Substitutions in a minibinder against a Fictibacillus AAA domain protein

A tyrosine on a strand near the target's C-terminus sat at the centre of this site, offering its backbone to a binder strand and its ring to a binder helix. The target was an AAA domain-containing protein from Fictibacillus, and the binder a 74-residue miniprotein. Every structure and every effect on binding described here was predicted by computation, not measured.

Target sequence: MLGVKRRRTKVNKSEEQVKILRSNIEIQMDNNQANVLMITSPKGVSPHISISSQLAISFAEQGKKVLLVDANLRNPELHTYFNLPNTKGFLDVILHDDNVFTHARTDHSKRLSILTAGNLFSTPIDLWISKKIEYVINNWKDKFDLVLFHAPSYLEFSDAQVLVNQCDGVLLVVRSGKTKIKDADTAKQKINRSNKPILGVIYQTR

Starting binder: SKGEEVFRELNKLPVISAVGEDLDDLGDGDEDAKLMEFVLRFAVEKGQMTEEQAEEIFDLFLEAVEERRERRRR

In silico complex, binder last:
Amino acid sequence: MLGVKRRRTKVNKSEEQVKILRSNIEIQMDNNQANVLMITSPKGVSPHISISSQLAISFAEQGKKVLLVDANLRNPELHTYFNLPNTKGFLDVILHDDNVFTHARTDHSKRLSILTAGNLFSTPIDLWISKKIEYVINNWKDKFDLVLFHAPSYLEFSDAQVLVNQCDGVLLVVRSGKTKIKDADTAKQKINRSNKPILGVIYQTR
Amino acid sequence: SKGEEVFRELNKLPVISAVGEDLDDLGDGDEDAKLMEFVLRFAVEKGQMTEEQAEEIFDLFLEAVEERRERRRR
């Protein structure tokens, strides 16, 4: 019965790193009037789930109503990170026009909502082309102060490249020891072509 | 430590955030140096720093890498 609120936060290096990350992102959100953000990486490995998760938690602790969505439908991780089932989630909200609160898990504070990916048995391409995504995400803007998409890498599949069109801005995660400079440059160039701002670059060690 | 200084300098820039479990683990290969240049170039492009300021942070990064290597040698 213990929720996330009752568990003592285990700081990886510093809760201060997450607070600084949130503060910097909040400045860029305000400057760009951006409330629907996509967190992605250049190629191969998606952003570390802890970045997306800790950022969402930090914004919720600050008082925002936050929806954190696992859009990495091919390799979902959010359900494991939060110890939730993944039988239904984002996929079902889009395909069946389900109410987001039917499938999202909302914490005790009522500020953090977690929408897992769902169980992928069909190709995601029909999902990404559908005008249903636009409608659903627009409805979320009335319910949440911040929507964060944990996305797959930008260059590997079209998933993130289609999703970005429904977002206000991008957070690009580059990982020391893993991200190739050529891929970072290519991702930056292609995101710029989507006419969505890169609100920040997150430099991650290890 | 020099690694902590690099993180502090990067995190002063609203368009850059630096996170990690080991603040001194900045990577010491050619690709890691190029990646740091990418991060600093992004900040310059966004008007958050001059090219001279970016060079100073890059020099600090190189010092942090060398500092870590010295500790490993004892």

The binder's strand paired with target Val201, Tyr203 and Thr205. Its first helix met target Ile20 and Asn24, while its second covered the surface around target Ile181, Lys188 and Tyr203. Each round modified the current lead, meaning the best design so far, initially the starting binder.

Round 1. Ser17→Arg was paired with Arg41→Met. The serine lay in the binder's strand against target Leu21, while Arg41 formed a salt bridge with target Asp185, close to Lys188. Computed binding went down. Arg17 kept the strand pairing and reached target Ile20, but binder Asn11 lost its hydrogen bond to target Asn24, and Met41 found no lasting partner. Crowding beside the strand may have been responsible, though neither substitution was tested alone.

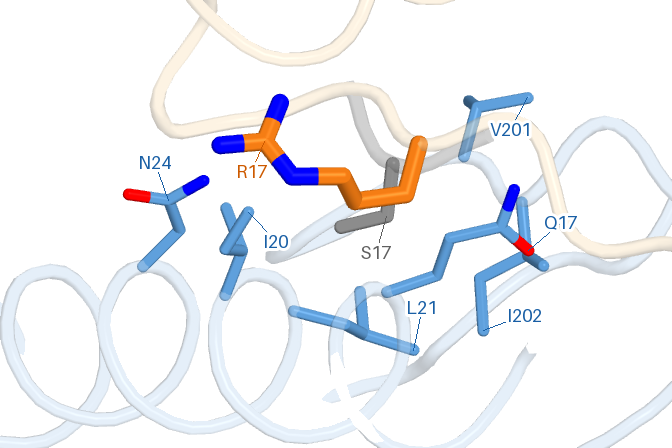
Ser17→Arg, with the old side chain gray, the new one orange, and target residues including Ile20, Leu21 and Asn24 blue. Only one of the repeated predictions is pictured each time, with dashes for its possible hydrogen bonds; the description keeps to bonds found in a majority of the models.

Round 2. Asn11→Ile came with Pro14→Asp. Asn11 had touched target Ile20 and bonded through its backbone to Asn24, and the loop proline had rested on target Ile27. The pair lowered computed binding. Ile11 still met Ile20 and Asp14 lay against Asn24, but backbone bonds from binder Val15 and Ile16 disappeared, suggesting a disturbed approach to the strand.

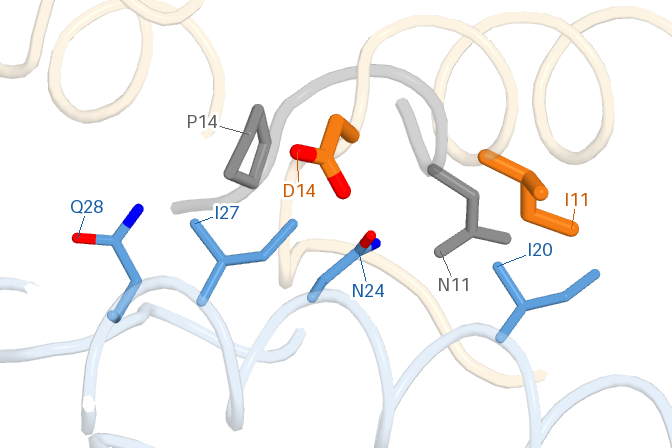
Asn11→Ile and Pro14→Asp with target Ile20, Asn24, Ile27 and Gln28.

Round 3. Glu31→Val replaced a second-helix residue that hydrogen-bonded to the backbone of target Ile181. Computed binding held about level, and the substitution was not kept. Valine made no lasting contact, so the bond was perhaps dispensable, or offset by new backbone bonds to target Thr205.

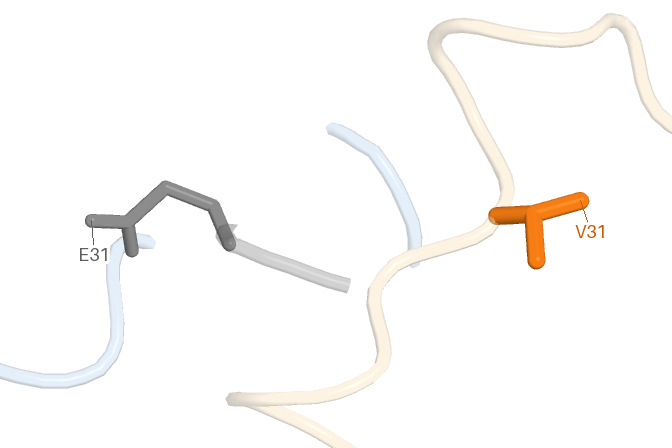
Glu31→Val, with the old binder overlaid on the new pose and no target residue near enough to draw.

Round 4. Asn11→Ile, beside target Ile20 and Asn24, was combined with Leu26→Tyr, at a loop position whose backbone bonded to target Ser176 and Tyr203. Computed binding fell. Tyr26 leaned on Tyr203 without those bonds, and binder positions 11 and 16 again lost their bonds to Asn24. The recurrence cast suspicion on Ile11 without isolating it.

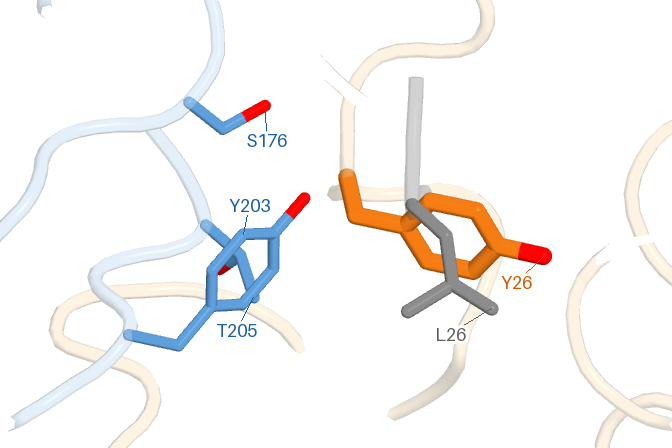
Leu26→Tyr with target Ser176, Tyr203 and Thr205.

Round 5. Arg41→Asn removed the second-helix charge that paired with target Asp185 and sat near Lys188. Computed binding went up, making this the current lead. Asparagine had no steady partner, and other contacts were unchanged. Relieving repulsion from Lys188 probably outweighed losing the salt bridge.

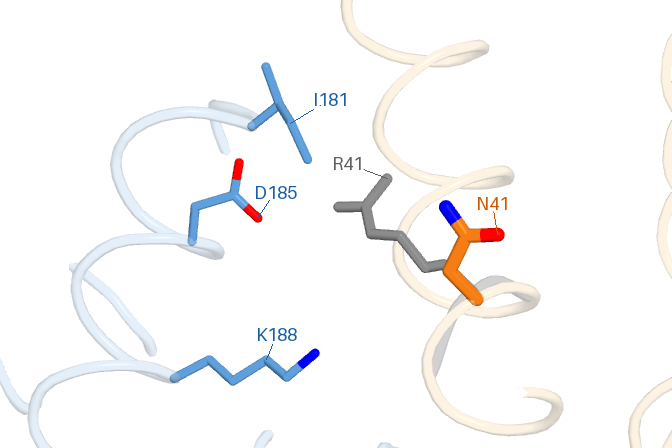
Arg41→Asn with target Ile181, Asp185 and Lys188.

Round 6. Gly20→His accompanied Phe42→Trp. The glycine, just past the strand, had a backbone bond to target Gln17, and the phenylalanine covered target Ile198, Gly200 and Val201. Computed binding dropped sharply. His20 added packing on target Gln17 and Thr205, Trp42 traded Gly200 for Lys188, and binder Val19 left target Ile51 and Gln204. Either larger side chain could have displaced the binder.

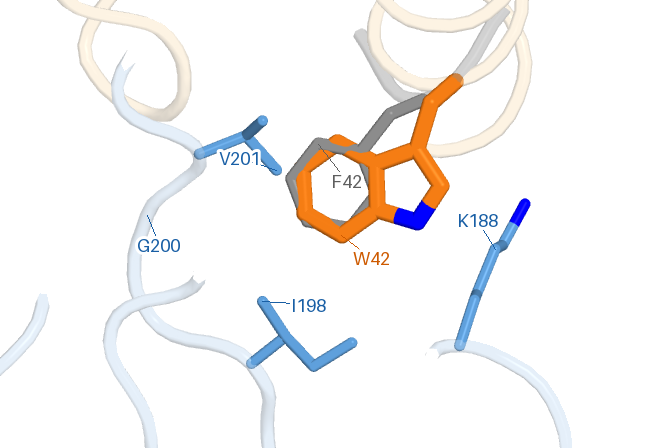
Phe42→Trp with target Lys188, Ile198, Gly200 and Val201.

Round 7. Phe7→Ile changed a first-helix residue resting on target Thr205. There was little change in computed binding, so the current lead stayed. Isoleucine only grazed target Gln17 and Thr205, but binder Leu10 settled against target Tyr203, possibly compensating.

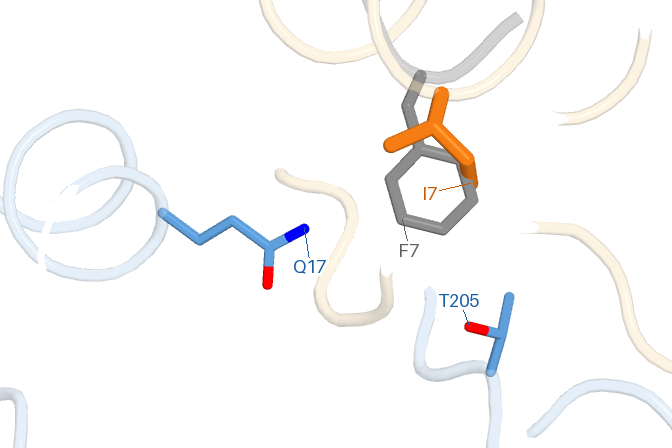
Phe7→Ile with target Gln17 and Thr205.

Round 8. Lys46→Tyr altered a second-helix residue that just brushed target Ile198. Computed binding went down. Tyrosine gained a hydrogen bond to the Ile198 backbone and nothing else was lost, so the contacts did not explain the result.

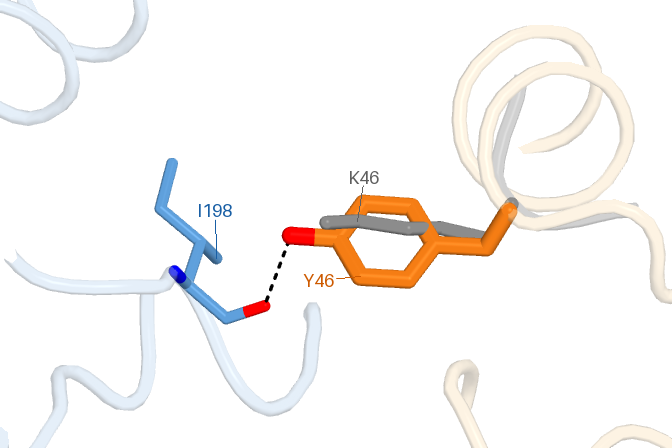
Lys46→Tyr beside target Ile198.

Round 9. Arg68→Ala shortened a third-helix residue with no persistent target contact in the current lead. Computed binding stayed about the same, and arginine was retained. Alanine made no contact either, consistent with a peripheral position.

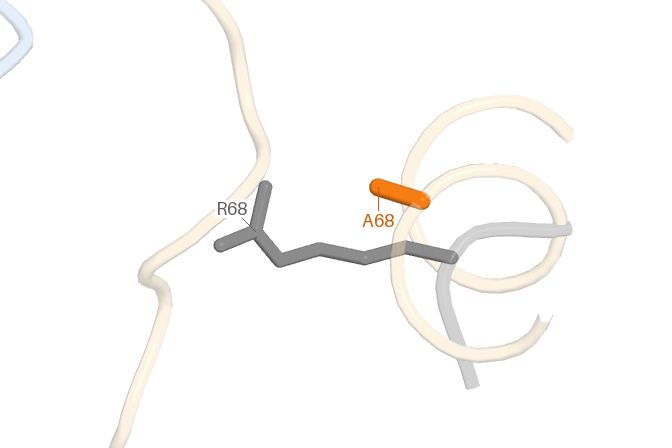
Arg68→Ala, with no target residue close enough to show.

Round 10. Asn11→Phe and Val39→Ile were tried together. Asn11 had met target Ile20 and Asn24, while Val39, in the second helix, lay on target Tyr203. A large fall in computed binding followed. Phe11 reached target Gln17 and Ile39 added target Val174, but the bonds from binder positions 11 and 16 to Asn24 vanished. Every design replacing Asn11 shared that loss, making it a plausible cause, although Ile39 may have contributed.

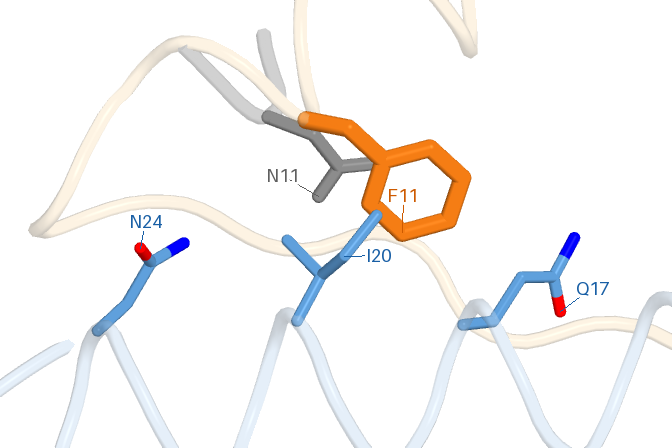
Asn11→Phe with target Gln17, Ile20 and Asn24.

Round 11. Val15→Ala and Val19→Leu changed both ends of the paired segment. Val15 had touched target Gln28, and Val19 target Ile51, Ile202 and Gln204. Computed binding hardly moved, and neither was carried forward. Ala15 lost Gln28, while Leu19 exchanged Gln204 for target Gln17. Both kept their backbone pairing, which may explain the tolerance.

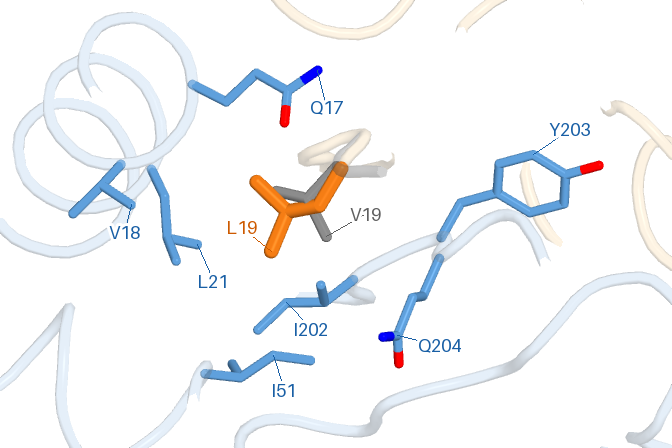
Val19→Leu among target residues including Gln17, Ile51, Ile202 and Gln204.

Round 12. Phe7→Ser was joined by Asp32→Gln. The phenylalanine had rested on target Thr205, and the aspartate, in the second helix, had bonded to the backbone of target Gly177. Computed binding went far down. Ser7 lost touch with the target, while Gln32 bonded to target Ser176 and Tyr203. Lost hydrophobic bulk at 7 or added length at 32 could each have been costly.

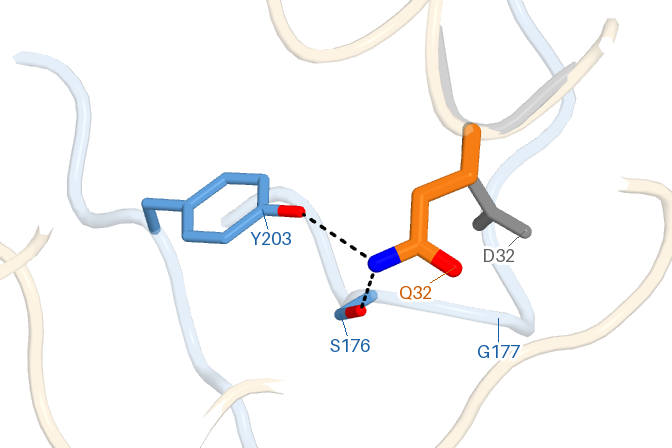
Asp32→Gln with target Ser176, Gly177 and Tyr203.

Round 13. Leu13→Phe and Val15→Ser both lay in the loop before the strand. Leu13's backbone had bonded to target Asn24, and Val15 had touched target Gln28 while pairing with Val201. Computed binding rose, and both joined Asn41 in the current lead. Phe13 only skimmed Asn24 and Ser15 kept the pairing, while binder Pro14 gained Gln28 and binder Asp24 reached target Ser176 and Thr205. The loop may have settled more favorably, but neither substitution could be credited alone.

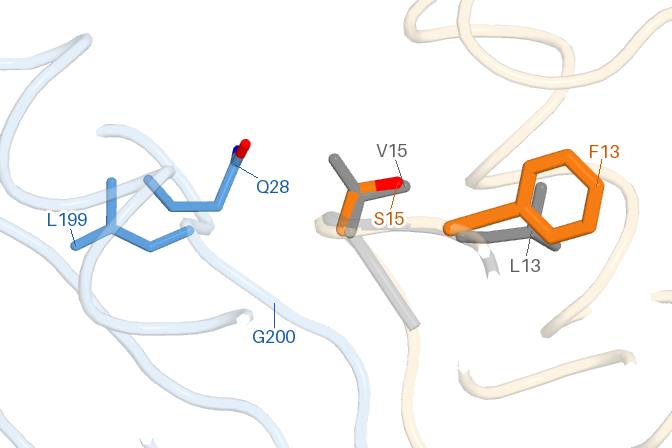
Val15→Ser and Leu13→Phe with target Gln28, Leu199 and Gly200.

Round 14. Ile16→Val was combined with Phe38→Ile. Ile16's backbone had bonded to target Asn24, and Phe38 had reached from the second helix into a pocket of target Leu172, Val174, Ile181, Ala184, Asp185, Lys188 and Val201. Computed binding declined. Val16 lost the bond, and Ile38 touched only Ile181. The underfilled pocket seemed the likelier cause, though it was not tested separately.

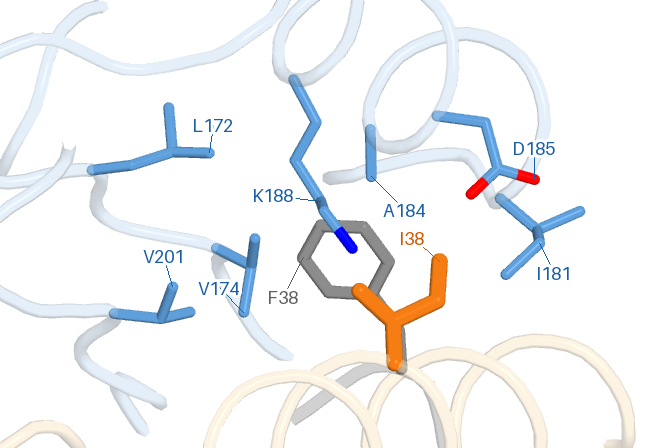
Phe38→Ile among target residues including Leu172, Ile181, Ala184 and Val201.

Round 15. Ser17→Leu replaced a strand residue whose side chain now hydrogen-bonded to target Asn24. This sent computed binding down. Leucine kept the backbone pairing and touched target Leu21, Asn24, Ile25 and Ile202, but could not make the serine's bond. Together with round 1, this suggested a position suited to a small polar residue.

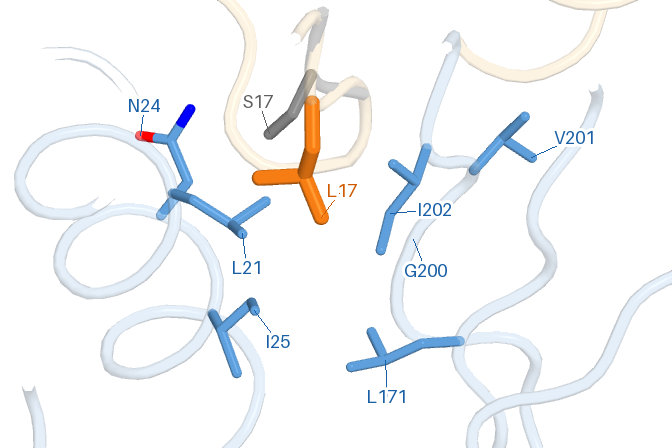
Ser17→Leu among target residues including Leu21, Asn24, Ile25 and Ile202.

Round 16. Phe61→Tyr added a hydroxyl to a third-helix ring in marginal contact with target Tyr203. Computed binding was essentially unchanged, and the current lead stood. The tyrosine remained marginal, its hydroxyl apparently finding no target partner.

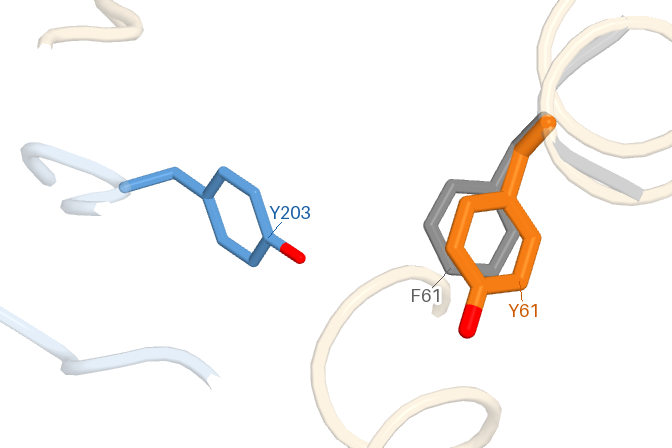
Phe61→Tyr near target Tyr203.

Round 17. Leu23→Pro came with Asp32→Ala. The loop leucine had grazed target Tyr203 and Thr205, while Asp32 now bonded to target Ser176 and Tyr203. Computed binding went up, and both were kept. Pro23 made only faint contacts and Ala32 no steady ones, but binder Phe7 gained target Gln17, and binder Val19 gained target Leu21 and Gln204. Proline may have stiffened the loop, or alanine may have avoided the cost of burying a charge.

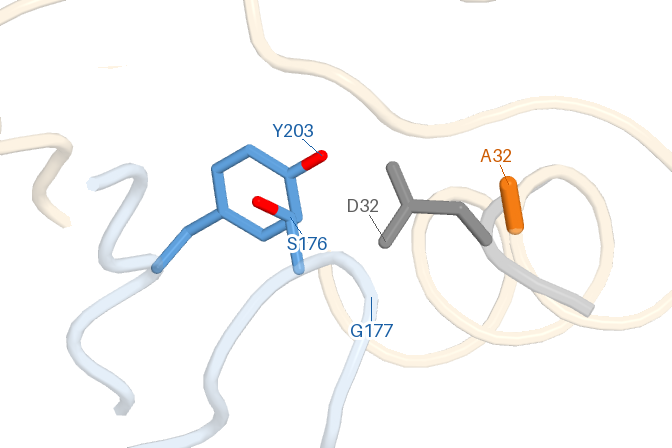
Asp32→Ala with target Ser176, Gly177 and Tyr203.

The round 17 design was the best overall, with computed binding far above the start. It carried Leu13→Phe, Val15→Ser, Leu23→Pro, Asp32→Ala and Arg41→Asn.

Final binder: SKGEEVFRELNKFPSISAVGEDPDDLGDGDEAAKLMEFVLNFAVEKGQMTEEQAEEIFDLFLEAVEERRERRRR

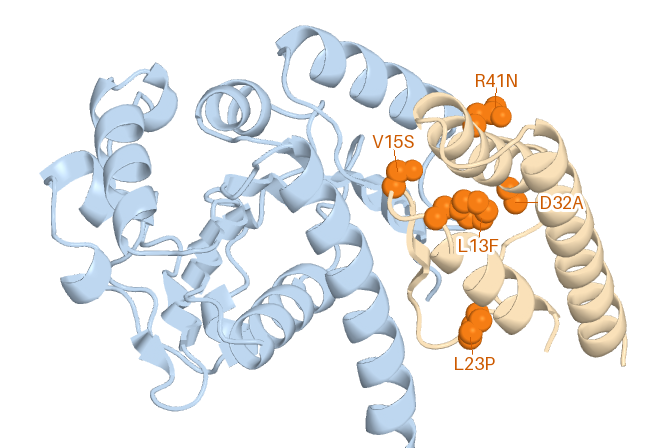
The final complex, with the target pale blue, the binder pale orange, and side chains differing from the start as orange spheres.

The predictions favored a binder whose positions 15, 17 and 19 paired through the backbone with target Val201, Tyr203 and Thr205, with a small polar serine at 17 and an aliphatic residue at 19. They also favored keeping binder Asn11 and Pro14 against the target helix bearing Asn24. On the second helix, the preferred designs placed Phe38 in the pocket by target Ala184, Phe42 over target Ile198 and Val201, and hydrophobic Met36 and Val39 against target Tyr203.

Around that core, the predictions favored a neutral asparagine at binder 41 near target Lys188 and, less certainly, a hydrophobic residue at 7. Phe13 with Ser15, and Pro23 with Ala32, were supported only as pairs. They disfavored bulk at 17 and tyrosine at 46 and, on evidence from paired substitutions, replacing Asn11, shrinking Phe38 or enlarging positions 20 and 42. Extra side-chain contacts alone were a poor guide to computed binding.